# Shaping a Minibinder for an ASCH Domain-Containing Protein

The starting design is a helical minibinder of 85 residues, set against an ASCH domain-containing protein.

Target sequence: MITASSSLSAFWEARRDESPELPEAVPEAWAFGATPEHADGLLDLVLRGVKDGTASSMWDYEATGDPLPRVGDLSVILDGLGEPCAVIETTDLRVVPFDQVGEEHARAEGEGDRTLAHWRAVQERYWREHSENPRGYEPDMPVLCERFRLLWPGAPAVG

Starting binder: MEERLRREAEKIARVFRENPRAREFVLRATEQAFPEDEEARERFREILEGWVSGGPHSLEDARFMRRVLRRIFRSPSAFGRFLSQ

Predicted structure:
């Protein structure tokens, strides 16, 4: 039986061997999708440079007490097998009322047809049904719009 | 809030009961997300197995499961799609 930490630790050690400037502390590992197919699909969008944004509710952070992300935070992204596959760095954080989130952010999320209409429909439904904060969804709710960049594997040679 | 947690627990149990590959994925992802917390990994596995087998969904277990799943799945649209299956 492998220990749960050996794959992530080995992954990070390999990254630090190639880039010694990376911090010794192992970044948090997580997945964009909740099923194998969705996790692979969203990771693929990140690897291809299509997805470089994500969004959260500031009200959910308030409700959970979780620490807010910070620019410069590193994350290890898991694939649809739950294995470490990529490293991203948070590059921008902006709090924007939901009804003022623009097309640029929806495009950066990379999901569906990448339109603002699609993004709004999916996110409104999610926050109405599943937010941590009982306020749920409001058109002026504070959305934390996050941008990130792919650090590893190296930038794909996409023409 | 308690009613929403119970609904989520029921949806989570159904999804994982019907999709063994999603079960394997989340168990592995939990190992990576909680590398130094064997107790959390063990508890997650035990609760998940119990829910898949038709066991009860206590509020304490539902809160724990929601916390674990939200820590390892950090896309609201993805998590919402998962819960809406």
């Amino acid at each position: 039986m492998i220990t749960a930490s050996s794959s992530l630790s080995a992954f990070w050690e390999a990254r630090r061997d190639e880039s010694p400037e990376l911090p010794e502390a192992v970044p948090e590992a997580w997945a964009f999708g909740a099923t194998p197919e969705h996790a692979d699909g969203l990771l693929d969008l990140v690897l291809r440079g299509v997805k470089d944004g994500t969004a959260s509710s500031m009200w959910d952070y308030e409700a959970t007490g979780d620490p807010l992300p910070r620019v410069g935070d590193l994350s290890v992204i898991l694939d649809g097998l739950g294995e470490p596959c990529a490293v991203i760095e948070t590059t921008d954080l902006r709090v924007v009322p939901f009804d003022q989130v623009g097309e640029e952010h929806a495009r950066a999320e990379g999901e569906g047809d990448r339109t603002l209409a699609h993004w709004r429909a999916v996110q409104e439904r999610y926050w109405r049904e599943h937010s941590e904060n009982p306020r749920g969804y409001e058109p002026d709710m504070p959305v934390l719009c996050e941008r990130f960049r792919l650090l590893w594997p190296g930038a794909p040679a996409v023409g | 809030m308690e009613e929403r947690l119970r609904r989520e627990a029921e949806k989570i149990a159904r999804v994982f009961r019907e999709n063994p590959r999603a079960r394997e994925f989340v168990l592995r992802a939990t190992e990576q997300a909680f590398p130094e917390d064997e107790e959390a990994r063990e508890r997650f596995r035990e609760i998940l197995e119990g829910w898949v087998s038709g066991g009860p969904h206590s509020l304490e277990d539902a809160r724990f499961m929601r916390r674990v799943l939200r820590r390892i799945f950090r896309s609201p649209s993805a998590f919402g799609r998962f819960l809406s299956q």

The binder's second helix lies across the target's loop from Asp79 to Pro84 and reaches Ala34 to Pro36. Its fourth helix faces target Glu132, and the following loop runs alongside target Trp30 to Ala34. Its fifth helix sits between target His38 and the helix bearing Tyr126 and His130.

All structures and outcomes here are computed predictions, and none has been checked by experiment. Each variant is built on, and compared with, the best design so far, called the incumbent. Swaps always refer to the binder.

## The fifth helix and its approach

The first variant pairs A29M with P76E. Binder Ala29 grazes target Leu78 and Gly82, while Pro76 rests on target Ala55 and Tyr126. The pair is predicted to be strongly deleterious. Met29 reaches target Ala31 and Leu78, and Glu76 hydrogen-bonds to target Tyr126 but lies near target Asp60. Repulsion between the acids may contribute, although neither swap is tested alone.

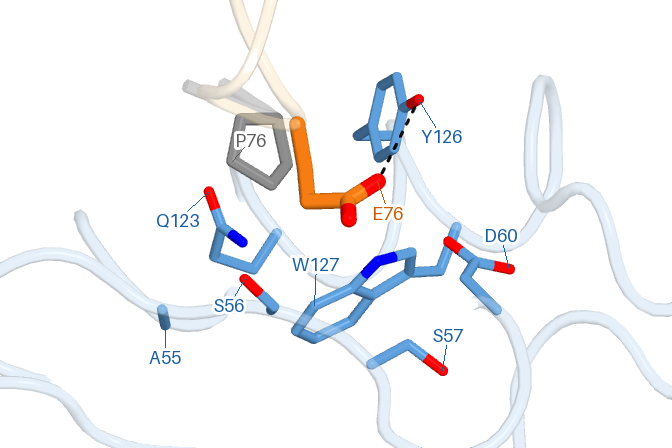
The P76E site beside target Ala55, Asp60 and Tyr126, with the old side chain gray, the new one orange and target residues blue. Each close-up shows one of several predicted models, with close polar atoms joined by dashes; only those that persist from model to model count as bonds in the text.

Q32N comes with S77K. Binder Gln32 hydrogen-bonds to target Ser7, Glu83 and the backbone of Leu8 and Gly82; binder Ser77 bonds to target Glu111 and Gln123. The predicted effect is neutral, so the starting design stays. Asn32 keeps only the bonds to the backbone, while Lys77 forms salt bridges with target Glu109 and Glu111. Losses and gains may cancel.

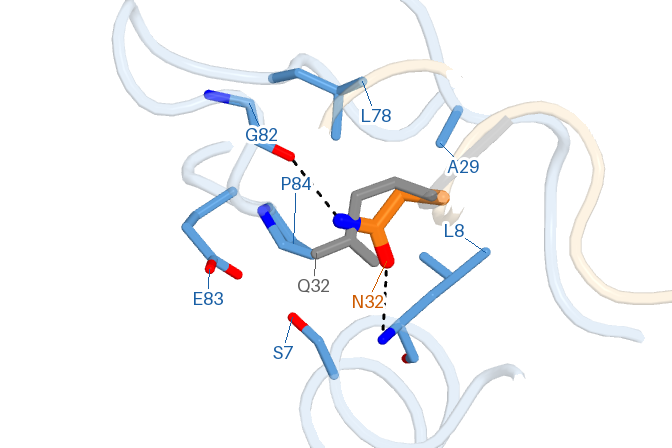
Q32N among target Ser7, Leu8, Gly82 and Glu83.

R74A shortens a binder loop residue that forms a salt bridge with target Glu28, leans on Trp30 and shares a backbone hydrogen bond with Ala31. This variant ranks far lower. Ala74 retains only the contact with target Trp30, suggesting that a long, positive side chain matters beside Glu28.

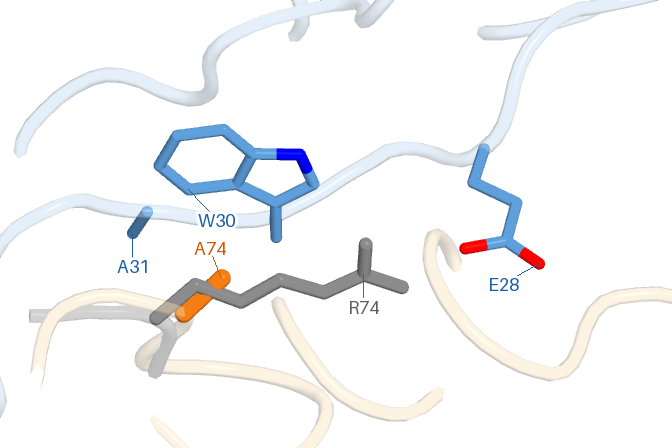
R74A with target Glu28, Trp30 and Ala31.

F82L replaces a ring in the binder's fifth helix that lies against target Ala34. The swap is predicted to be beneficial, and the variant becomes the incumbent. Leu82 touches the same alanine, while binder Arg81 loses its salt bridge to target Glu111. Leucine may fit more comfortably, but the contacts do not explain the gain.

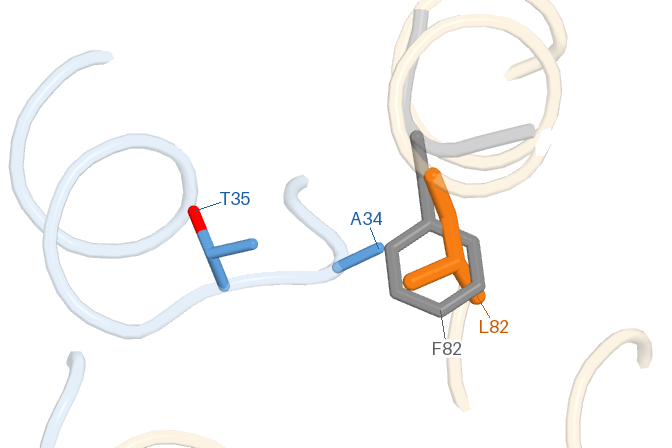
F82L next to target Ala34 and Thr35.

G80L and R81Y alter neighbors in that helix. Binder Gly80 scarcely meets target Tyr126 and His130, and Arg81 packs against and hydrogen-bonds to target His38. Together the swaps are predicted to boost binding, and both are carried forward. Leu80 covers target Val122, Arg125 and Tyr126, while Tyr81 lies on target Thr35 and His38. Broader packing is a plausible cause, and leucine also favors a helix more than glycine does, but the credit cannot be divided.

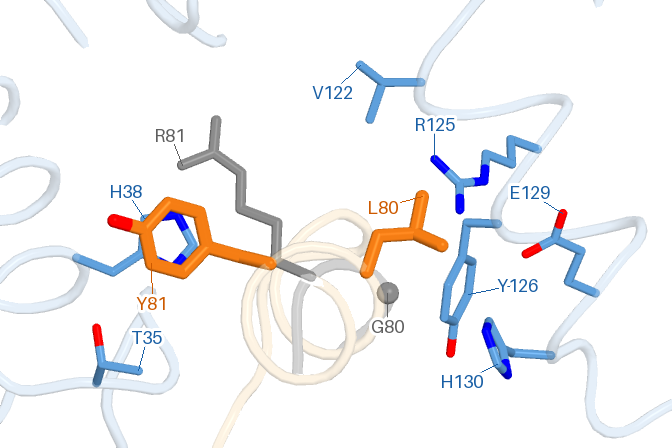
G80L and R81Y with target Thr35, His38, Val122, Arg125 and Tyr126.

A78M enlarges a binder alanine that sits against target Ala34. The result is a large predicted loss. Met78 reaches target Gly33, His38 and Leu42, yet binder Tyr81 loses touch with target Thr35. The helix probably needs a small residue here to seat closely against the target's loop.

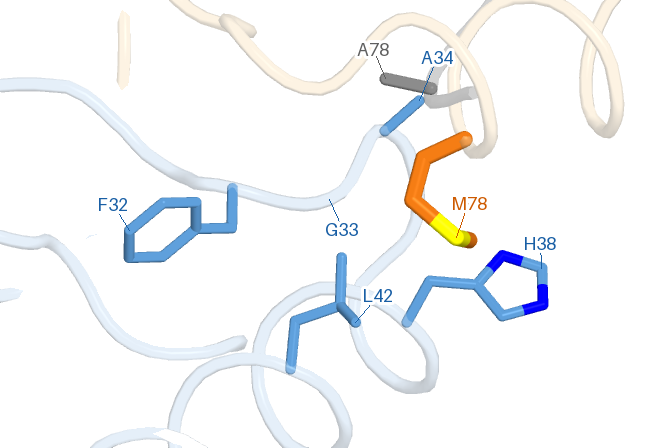
A78M amid target Gly33, Ala34, His38 and Leu42.

## Around the second and fourth helices

P35Y changes a binder loop residue that only brushes target Leu8. The variant ranks level with the incumbent and is set aside. Tyr35 packs against target Leu8 and Val26, but extra contact at this edge apparently adds little.

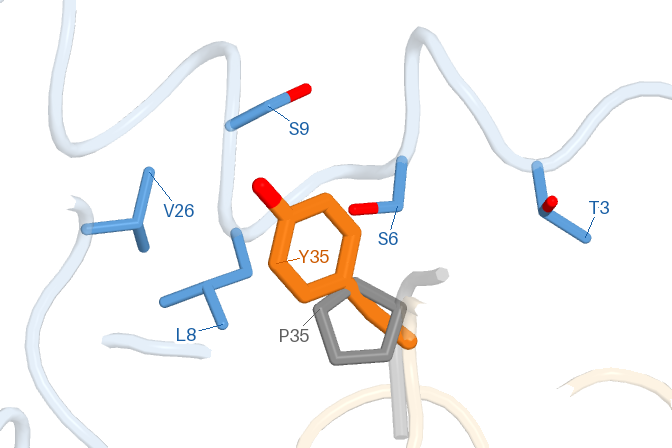
P35Y near target Leu8 and Val26.

Q32Y is combined with A78Q. Binder Gln32 makes hydrogen bonds around target Ser7 to Leu8 and Gly82 to Glu83, and binder Ala78 touches target Ala34. Predicted binding is sharply diminished. Tyr32 spreads across its site, and Gln78 bonds to the backbone of target Phe32, while binder Arg74 and Ser75 lose contacts with that same loop. Crowding at position 78 would agree with the methionine result, though the tyrosine may share responsibility.

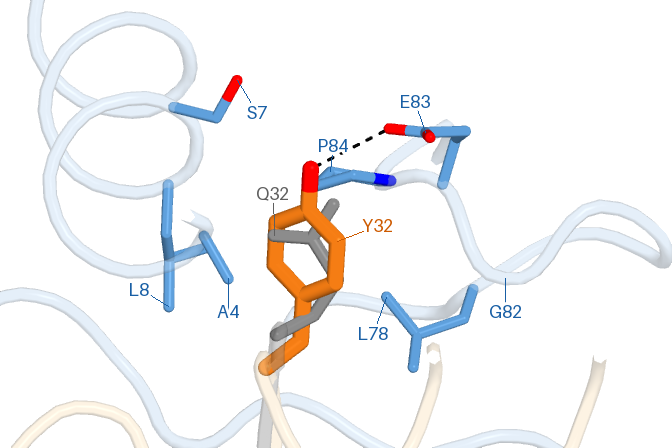
Q32Y beside target Ser7, Leu8, Leu78 and Glu83.

R66N and R70W replace two arginines in the binder's fourth helix. Both form salt bridges with target Glu132, and Arg66 also bonds to the backbone of target His130. The variant ranks lower. Asn66 barely reaches target Glu132, and Trp70 only skims target Asp66 and Tyr126. Removing both positive partners of the glutamate is the likely cost.

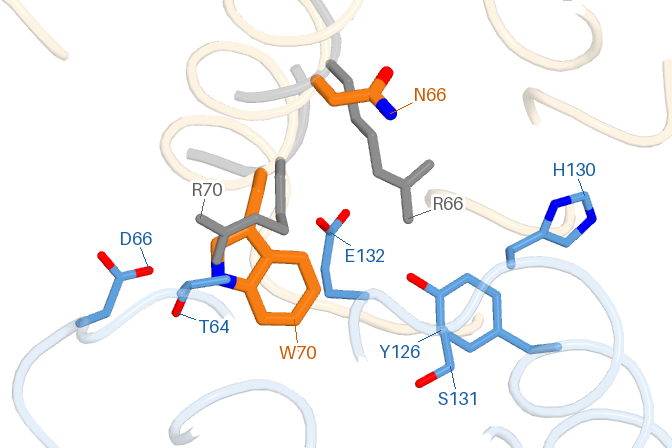
R66N and R70W with target Asp66, Tyr126, His130 and Glu132.

F25I and F73V exchange two binder rings for branched side chains. Phe25 spans target Ala34 to Pro36, Ala39 and Gly80 to Gly82; Phe73 lies on target Gly33 and Ala34. A large predicted loss follows. Val73 keeps its partners, but Ile25 holds only target Thr35 and Gly80. The shrunken footprint points to position 25, since a flat ring can cover glycine-rich backbone well, although the swaps are not separated.

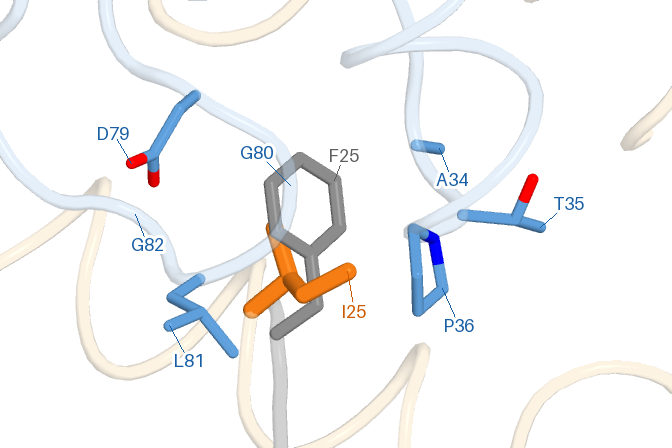
F25I between target Thr35, Pro36, Gly80 and Gly82.

In the variant with A29I and F79L, the outgoing binder residues are Ala29, in light contact with target Leu78 and Gly82, and Phe79, which rests on target Tyr126. The pair is predicted to be neutral and is not kept. Ile29 packs on target Leu78 and Leu79 still meets target Tyr126, while binder Phe25 and Gln32 shed some contacts. Both sites seem to tolerate these aliphatic residues.

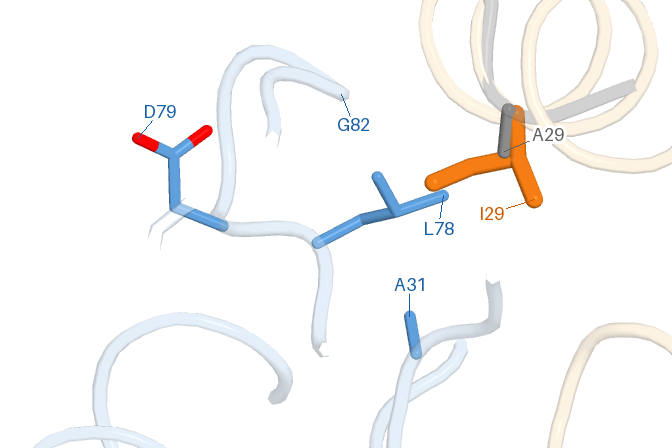
A29I facing target Leu78 and Gly82.

A33V is paired with H57I. Binder Ala33 grazes target Ala29, and binder His57, in a loop, has no consistent contact with the target. This variant ranks higher and takes over as the incumbent. Val33 lightly touches target Ala29, Trp30 and Leu78, while Ile57 stays off the interface. Elsewhere, binder Pro76 gains target Trp127, and binder Arg74 loses its backbone bond to target Ala31. These small shifts offer no clear explanation.

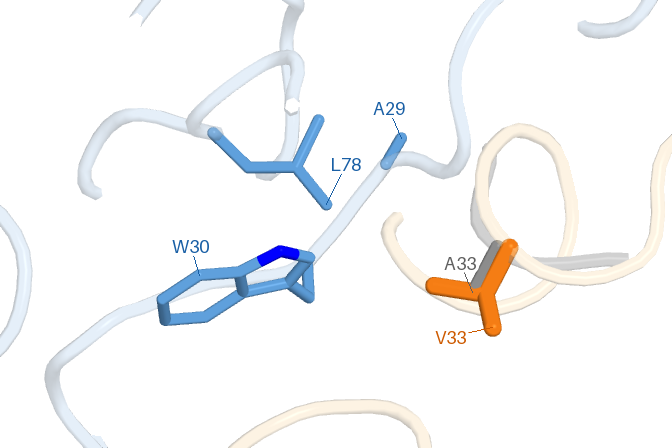
A33V near target Ala29, Trp30 and Leu78.

## Along the flanks of the fifth helix

Q32S and Y81V shrink two binder side chains. Gln32 now bonds to the backbone of target Leu8 and packs on Leu78 and Pro84, while Tyr81 covers target Thr35 and His38. The ranking is essentially unchanged, and the incumbent remains. Ser32 touches target Leu8 and Leu78, and Val81 keeps target His38. Neither larger residue appears essential, though new contacts, such as binder Arg21 on target Pro36, may compensate.

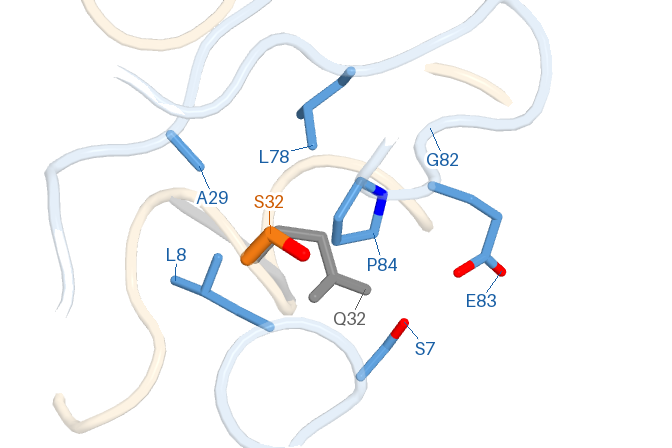
Q32S among target Leu8, Leu78 and Pro84.

S58T accompanies L80G. Binder Ser58 makes no lasting contact with the target, whereas Leu80 lies on target Val122 and Arg125. No appreciable gain or loss is predicted, so the incumbent keeps its leucine. Thr58 also stays clear, and Gly80 barely meets target Tyr126. Unless threonine offsets a loss, the leucine matters less here than its packing would suggest.

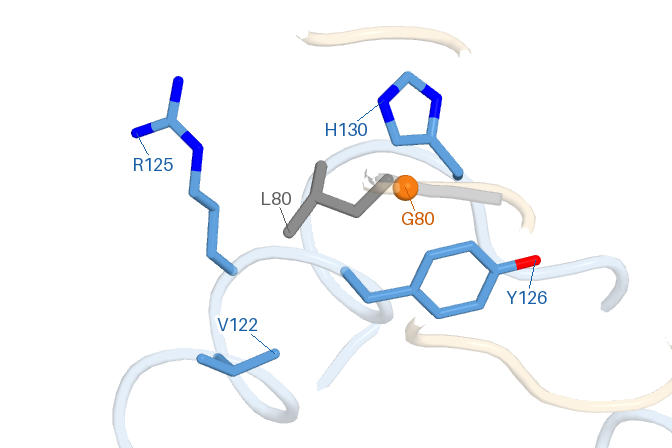
L80G opposite target Val122, Arg125 and Tyr126.

A78L and L83F add bulk to the binder's fifth helix, where Ala78 now touches target Gly33 and Leu83 rests on target His130. The combination is predicted to be highly deleterious. The binder shifts position: Leu78 meets target Ala34 and Tyr126, Phe83 moves to target Thr35, and binder Glu8 loses target His130. Crowding at position 78 again fits, but the phenylalanine may also displace the helix.

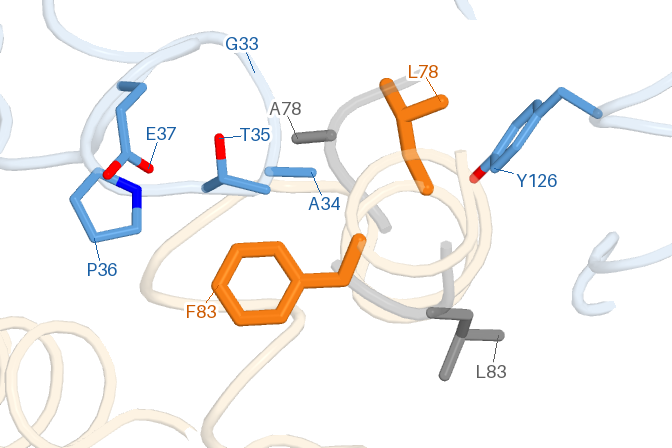
A78L and L83F with target Gly33, Ala34, Thr35 and Tyr126, the old binder overlaid on the new pose.

## The interface as a whole

The best design carries A33V, H57I, G80L, R81Y and F82L. It ranks far higher than the starting design, and its interface is predicted with confidence.

Final binder: MEERLRREAEKIARVFRENPRAREFVLRATEQVFPEDEEARERFREILEGWVSGGPISLEDARFMRRVLRRIFRSPSAFLYLLSQ

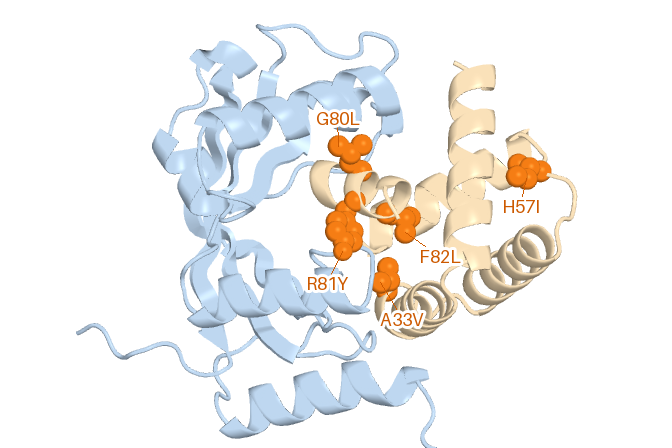
The final complex, with the target pale blue, the binder pale orange and side chains that differ from the start shown as orange spheres.

The predictions favor a binder that fits closely around the target's loop from Glu28 to Thr35. That means arginine at binder position 74 to pair with target Glu28, alanine at 78 against target Gly33, and leucine rather than phenylalanine at 82 against target Ala34. Evidence from paired swaps also supports a broad ring at 25, positive charge at 66 or 70 facing target Glu132, and retaining Pro76 and Leu83 against the target helix bearing Tyr126 and His130.

Binder Leu80 with Tyr81, and Val33 with Ile57, are favored as pairs, with no member shown to be essential. Positions 32, 35 and 79 appear more forgiving. The changes to avoid are bulk at 78, loss of the arginine at 74 and, less certainly, a smaller residue at 25 or an acid at 76 near target Asp60. On this surface, added contact alone does not reliably improve predicted binding.